A histidine on a helix, with a glutamate one turn before it and a leucine one turn after, marks the centre of this site on the target, an RNA-guided endonuclease of the TnpB family from Aerococcus. The binder was a nanobody, numbered here sequentially, as is the target. All structures, and all judgments of whether binding rose, fell or held, were computed rather than measured.

Target sequence: QHIDYLQQFSQNAYKFGQAELLCRKGKWFLHVSASKEIDSPDETNIQRIVGIDRGLRQILTIADDTAHTTFYSDKSLMKKRRRFKKLRQSLQAKNTKSSRRRLKTIERRENRWMNDVNHQLSKTLVDRYGANTLFVVEDLTNVTFNTTHHRKQDARYEHHSWRFFDFEEKLMYKALESGSQVLKVSAQFTSQRCPKCESIDRANRQQDKHLFTCQNCGYQSNDDRVAAINIQELGHRYLSSEKNPRFEKVVPIQNY

Starting nanobody: QVQLVETGGGLVQPGGSLRLSCTASGFLLRLFLMNWVRQAPGKGLEWLSRISYQFDPIKYADSVKGRFTISRDNAKNTLYLQMNSLQPDDTAVYFCARSPSSTSIQNGKNYSWGQGTQVTVSS

Backbone model:
Amino acid sequence: QHIDYLQQFSQNAYKFGQAELLCRKGKWFLHVSASKEIDSPDETNIQRIVGIDRGLRQILTIADDTAHTTFYSDKSLMKKRRRFKKLRQSLQAKNTKSSRRRLKTIERRENRWMNDVNHQLSKTLVDRYGANTLFVVEDLTNVTFNTTHHRKQDARYEHHSWRFFDFEEKLMYKALESGSQVLKVSAQFTSQRCPKCESIDRANRQQDKHLFTCQNCGYQSNDDRVAAINIQELGHRYLSSEKNPRFEKVVPIQNY
Amino acid sequence: QVQLVETGGGLVQPGGSLRLSCTASGFLLRLFLMNWVRQAPGKGLEWLSRISYQFDPIKYADSVKGRFTISRDNAKNTLYLQMNSLQPDDTAVYFCARSPSSTSIQNGKNYSWGQGTQVTVSS
Repeated sequence: QHIDYLQQFSQNAYKFGQAELLCRKGKWFLHVSASKEIDSPDETNIQRIVGIDRGLRQILTIADDTAHTTFYSDKSLMKKRRRFKKLRQSLQAKNTKSSRRRLKTIERRENRWMNDVNHQLSKTLVDRYGANTLFVVEDLTNVTFNTTHHRKQDARYEHHSWRFFDFEEKLMYKALESGSQVLKVSAQFTSQRCPKCESIDRANRQQDKHLFTCQNCGYQSNDDRVAAINIQELGHRYLSSEKNPRFEKVVPIQNY
Repeated sequence: QVQLVETGGGLVQPGGSLRLSCTASGFLLRLFLMNWVRQAPGKGLEWLSRISYQFDPIKYADSVKGRFTISRDNAKNTLYLQMNSLQPDDTAVYFCARSPSSTSIQNGKNYSWGQGTQVTVSS
């Protein structure tokens, strides 16, 4: 199955991106990111651009060509994750050979469950938008934090990072099969840029309130919605022939 | 193949109104930055207005602000320019143009242009 999948990519002139080796539970996994080479936006026949923000609290926030922003909540996921956590803690407290075997089984169940969620989400998106769609996601290979200080990697962040990459791989595979494409864009400033006036300011986002308030023009919205809209904007720039669309702050001009 | 066709020009008396249309083919107009630009006889190009894709500040040159209105009909893949209170110095060939980004449009590089439609304002 994996060989057939990779052969499909090579036969369709796909360009392979990053590859990553992971060792989990004594098994090695190869994660391959792939993108279809787009020669020109005018030649791709793209009919729709969909921005996708992948968050820690909300699984996905979607910006498309409607006035709506679609949210996929992570509350039911977090509820089920908490149940797995409680079960693991109970089995760890017992600390028997039987409980240690059950711990391995519970972890495999949780991983399968998360895999199934990512299959369902990626399938839902591809089925909803159909062919000729450019899905735009942030490139998270260079980990970006939402704090003012560098923070050490922790298990929760690494676990969410795996979930984001697994979703990305599934989306890419399904999109390609359906005649659509996935674009990875820089995550820089996507949460800080005002989509109305283009001002970039860290103070625009009030993450603890789930709020975006532009300090320059007063535009206010949900912070995840703004991120999805900004990610979508980079897709528009890509179609307009910007090879590596990204947001940049204006460099201060020396006073004369 | 990208194509833009302007229509709706003509002769109008001072103070009159015209509505220009630009029908796009080969791309979806709503996915790109769209502009109106004009060229008066013997003069250079003058940018007039821009409409963006989704979350859109519409922008106007000061010379036409309040008199001209840009709009679009996504179902017809058509861009419009409603021009009111026309004066003789509005006489020009009017072009619609697809621009490559939200940055400067000063030099017309990588723009896609229509053939233009003549607007003449005279008594």

In the starting model, that histidine, His236, met two binder loops. CDR1 lay toward target Gln47 and Leu239, and CDR2 toward Glu233 and Lys196.

## Step 1: Y53K

Binder Tyr53, in CDR2, rested against target Glu233 and His236 and hydrogen-bonded to the glutamate. Predicted binding after Y53K deteriorated sharply. The variant could not be placed reliably, so contacts offer no explanation, although a flexible lysine is plausibly a poor substitute for a flat ring.

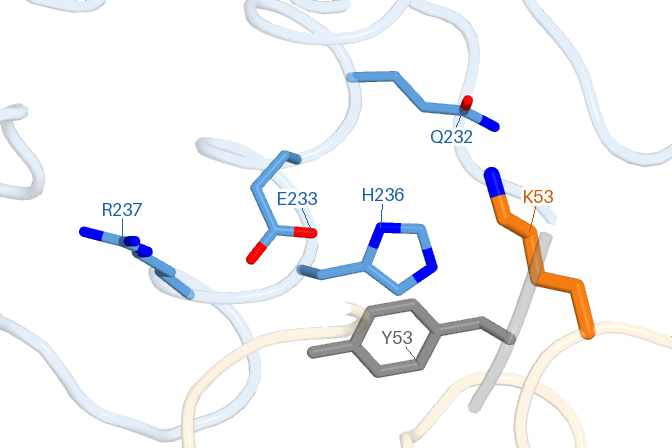
Y53K near target Glu233 and His236, with the old side chain gray, the new one orange and target residues blue. Throughout, dashed lines are the polar contacts of just the one model drawn; only those that persist from model to model count as bonds in the text.

## Step 2: R30G

Binder Arg30, in CDR1, formed a salt bridge with target Asp65 and a hydrogen bond to the Gln47 backbone. The R30G mutation compromised predicted affinity. Glycine made no lasting contact, and binder Phe55 left target Tyr219. Losing the arginine's polar links probably explains the cost.

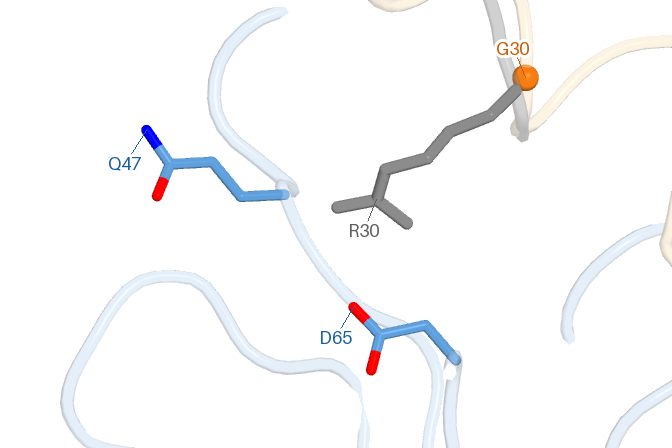
R30G beside target Gln47 and Asp65.

## Step 3: S102Y

Binder Ser102, in CDR3, only grazed target Arg237. S102Y brought essentially no predicted change from the best design so far and was not kept. The tyrosine reached target Glu198 and Tyr256, and contacts formed elsewhere, but binder Phe55 lost target Lys196 and Tyr219. Gains and losses may have cancelled.

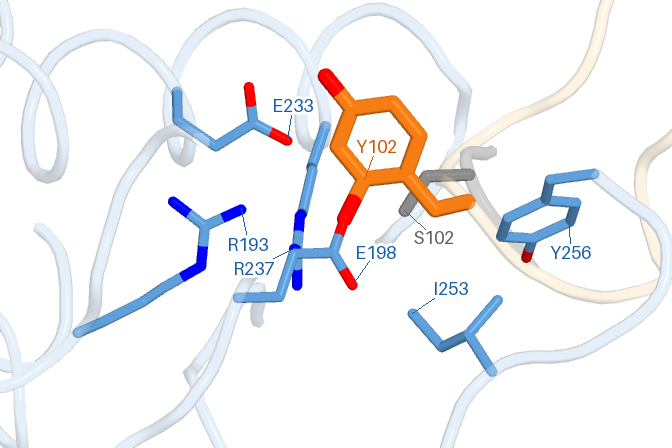
S102Y with target Glu198, Arg237 and Tyr256.

## Step 4: L31H

Binder Leu31, in CDR1, nestled among target Ile46, Gln47 and Leu239, with its backbone hydrogen-bonded to His236. Modelled binding after L31H fell steeply. No dependable pose emerged, but the leucine's largely greasy surroundings suggest that a polar ring was unwelcome.

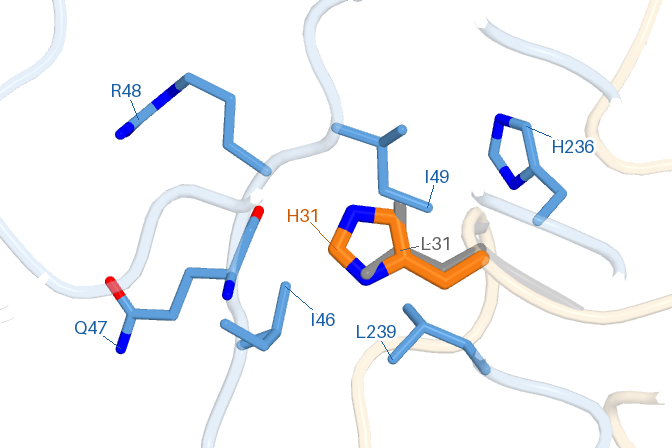
L31H laid onto the earlier design's pose, among target Ile46, Gln47 and Leu239.

## Step 5: Y53F

Y53F removed only the hydroxyl through which binder Tyr53 bonded to target Glu233. The mutation lowered predicted affinity. The ring still lay against target Glu233 and His236, and binder Phe32 gained target Ser240, which points to the missing hydrogen bond as the cause. The starting nanobody remained the best design so far.

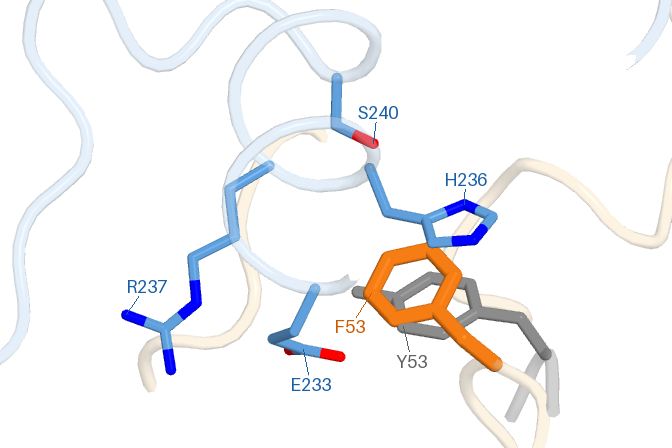
Y53F beside target Glu233 and His236.

## Step 6: S52R+S101Y

Binder Ser52, in CDR2, had no stable partner, while Ser101, in CDR3, brushed target Ser240 and Glu242. S52R+S101Y was a predicted improvement on the best design so far, and both mutations were carried forward.

In a shifted pose, Arg52 formed salt bridges with target Glu198 and Glu233, despite lying near the like charges of Arg193 and Arg237. Tyr101 hydrogen-bonded to target Glu198 and leaned on it, Arg237 and Pro252. Longer side chains apparently reached acidic groups that the serines could not, but neither mutation can be credited alone.

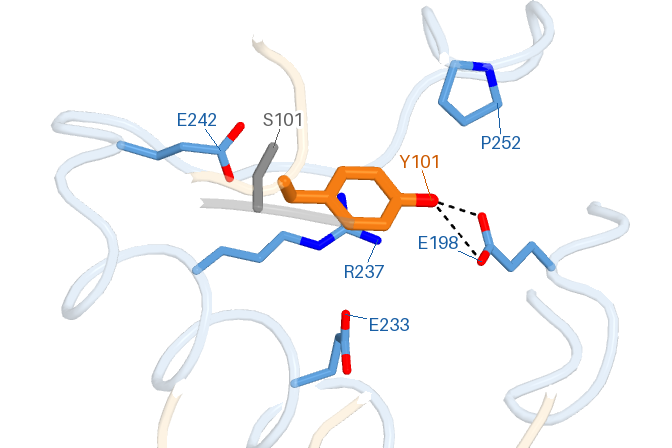
S101Y with target Glu198, Arg237 and Pro252.

## Step 7: L31H+F55I

This step replaced binder Leu31, beside target Ile46, Gln47 and Leu239, and CDR2's Phe55, which covered target Pro195, Lys196, Tyr219 and Ile229. Computed binding after L31H+F55I deteriorated greatly.

His31 bonded to the target's Gln47 backbone and touched Arg48, Ile49 and Leu239, while Ile55 retained only target Pro195. Step 4 suggests that the histidine could account for much of the loss. The isoleucine's share was not isolated.

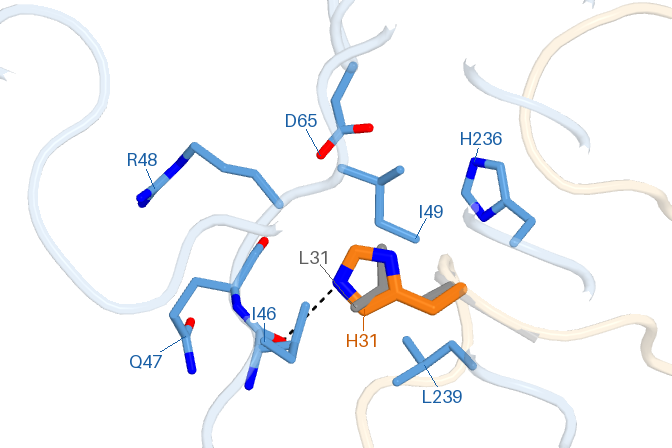
L31H among target Gln47, Arg48, Ile49 and Leu239.

## Step 8: S104Y

Binder Ser104, in CDR3, sat against target Asn255. The S104Y mutation weakened expected affinity. The tyrosine found no consistent partner, the pose moved, and binder Tyr101 lost its hold on target Glu198. The larger ring may have been impossible to accommodate without disturbing the loop.

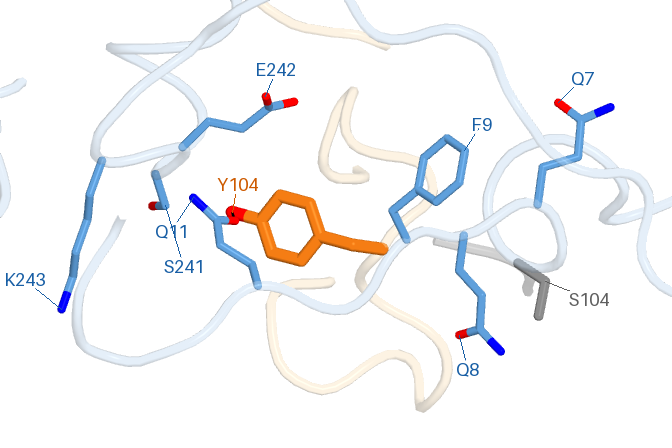
S104Y, with the old binder laid onto the new pose, near target Gln8, Phe9 and Glu242.

## Step 9: N35P

Binder Asn35, at the end of CDR1, made no sustained contact with the target. N35P was a predicted advance on the best design so far and was kept.

Proline also stayed clear of the target, but other contacts changed. Binder Tyr53 gained target Gln232, binder Pro57 met target Lys196, and binder Tyr101 hydrogen-bonded to target Arg237. That arginine no longer lay close to binder Arg52, although binder Phe55 lost target Pro195 and Tyr219. Proline restricts the backbone, so it may have helped indirectly by repositioning the loops.

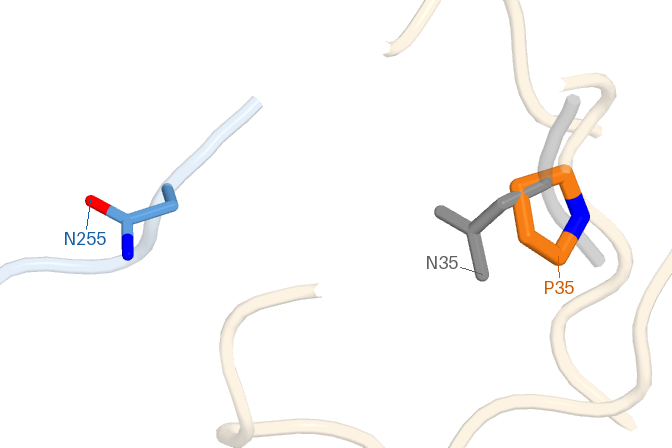
N35P shown with target Asn255.

## Step 10: Y53R

Binder Tyr53 now touched target Gln232, Glu233 and His236, still bonding to the glutamate. Predicted binding after Y53R dropped severely. Arginine kept contact with His236 and formed a salt bridge with Glu233, but neighbouring binder Gln54 lost target Asp64, Asp65 and Thr66. As with lysine, positive charge may suit this spot poorly, perhaps because target Arg237 is nearby.

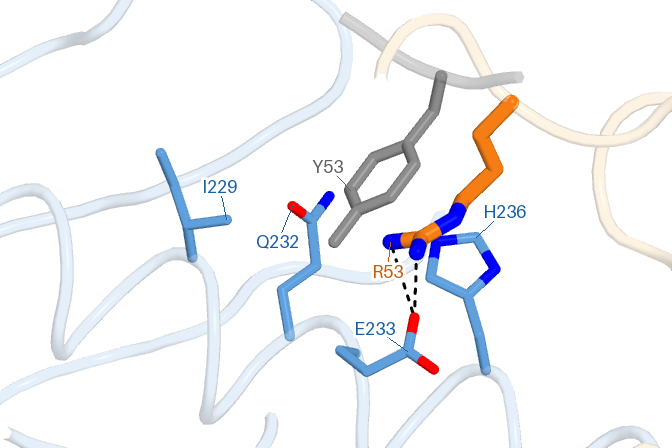
Y53R beside target Gln232, Glu233 and His236.

## Step 11: P57T

Binder Pro57, in CDR2, lay against target Lys196. The P57T mutation boosted predicted affinity and was carried forward.

Threonine only skimmed the lysine, but the pose shifted. Binder Arg50 gained a hydrogen bond to the backbone of target Tyr256, and binder Gln54 traded target Asp64 and Asp65 for hydrogen bonds to Gln232 and the Ile229 backbone. Releasing the proline's constraint probably let CDR2 settle differently against the helix.

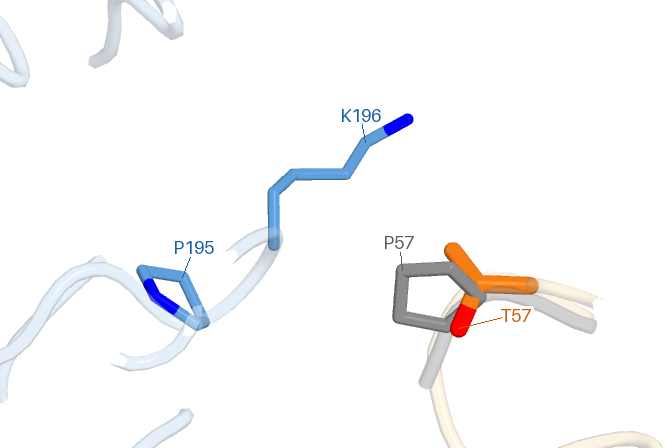
P57T beside target Pro195 and Lys196.

## Step 12: Q54R

Besides bonding to target Ile229 and Gln232, binder Gln54 touched target Glu233. Q54R was a predicted regression from the best design so far. Arginine bonded to target Gln232 and the Asp64 backbone but merely rested on Ile229. Binder Arg50, Phe55 and Tyr101 each lost an interaction, suggesting that the longer side chain unsettled the wider interface.

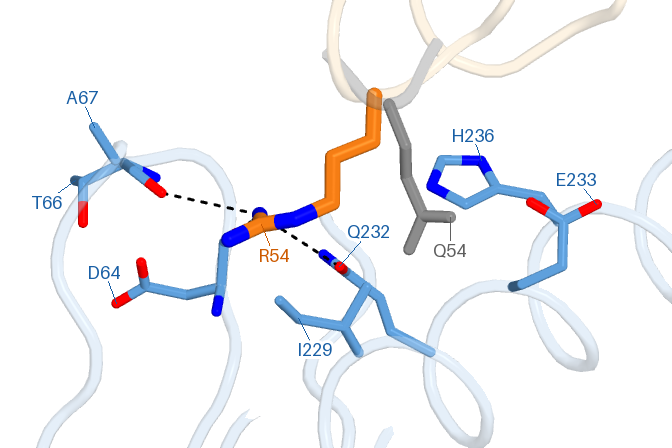
Q54R among target Asp64, Ile229 and Gln232.

## Step 13: T57Q+Y101L

Binder Thr57 scarcely reached target Lys196, whereas binder Tyr101 lay against target Glu198 and Arg237 and hydrogen-bonded to both. Modelled binding after T57Q+Y101L declined.

Gln57 engaged target Lys196 and its backbone, but Leu101 kept only its packing against Arg237. The pose shifted, shedding contacts with target Tyr219 and Tyr256. Losing the tyrosine's hydrogen bonds is a plausible cause, though the two mutations were not separated.

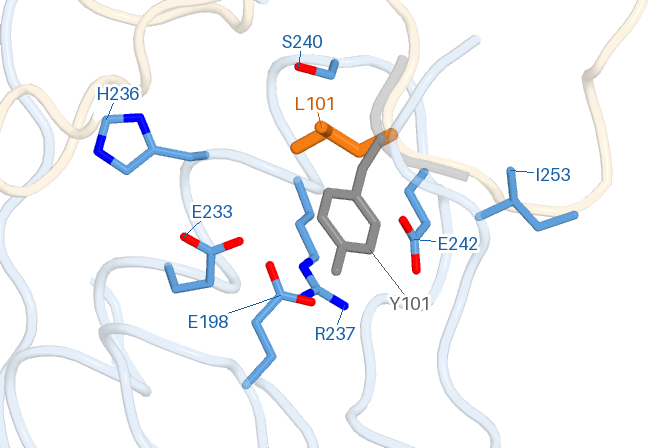
Y101L with target Glu198 and Arg237.

## Step 14: Y53N

Binder Tyr53 still spanned target Glu233 and His236. The Y53N mutation reduced computed affinity. Asparagine touched only His236, and binder Arg52 lost its salt bridge to target Glu233 while gaining a bond to the Pro195 backbone. Contacts with target Tyr256 also went. The amide was probably too short to do the tyrosine's job.

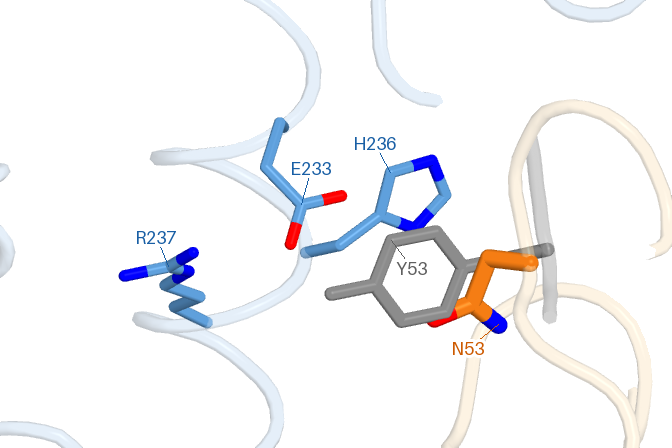
Y53N beside target Glu233 and His236.

## Step 15: P100D

Binder Pro100, in CDR3, made only glancing contact with target Ser240. P100D was predicted to be about level with the best design so far and was not kept. Aspartate touched Ser240 just as lightly, consistent with a peripheral position, although binder Tyr101 lost its packing against target Glu198.

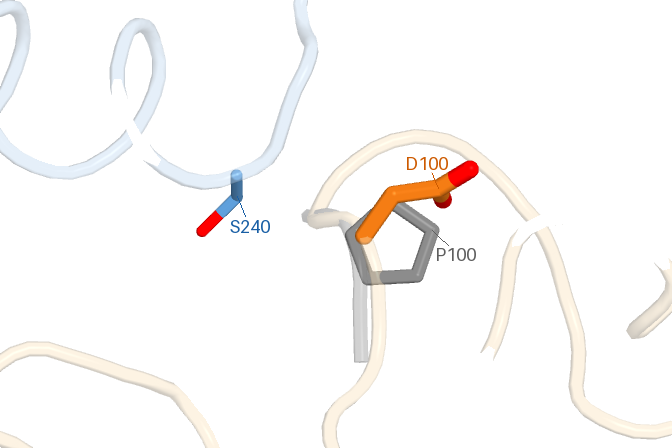
P100D beside target Ser240.

## What this target wants

The best design overall carried N35P+S52R+P57T+S101Y. It was predicted to bind far better than the start, with a confidently modelled interface.

Final nanobody: QVQLVETGGGLVQPGGSLRLSCTASGFLLRLFLMPWVRQAPGKGLEWLSRIRYQFDTIKYADSVKGRFTISRDNAKNTLYLQMNSLQPDDTAVYFCARSPYSTSIQNGKNYSWGQGTQVTVSS

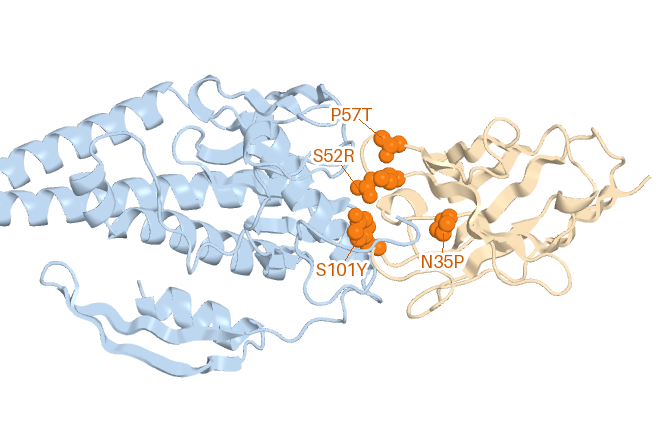
The final complex, with the target pale blue, the binder pale orange and side chains that differ from the start as orange spheres.

The predictions favor tyrosine at binder position 53, with its ring against target His236 and its hydroxyl on Glu233. In CDR1, they favor a nonpolar leucine at 31 for target Ile46 and Leu239, and arginine at 30 for target Asp65. Binder Arg52 and Tyr101 were favored as a pair around target Glu198, Glu233 and Arg237, and glutamine was preferred to arginine at 54. Binder Phe55 covered the patch around target Pro195 and Tyr219, though it was never changed alone. Proline at 35 and threonine at 57 seem to help by positioning other residues.

The predictions argue most strongly against positive charge at binder position 53 and histidine at 31. They also disfavor phenylalanine or asparagine at 53, glycine at 30 and a bulky tyrosine at 104.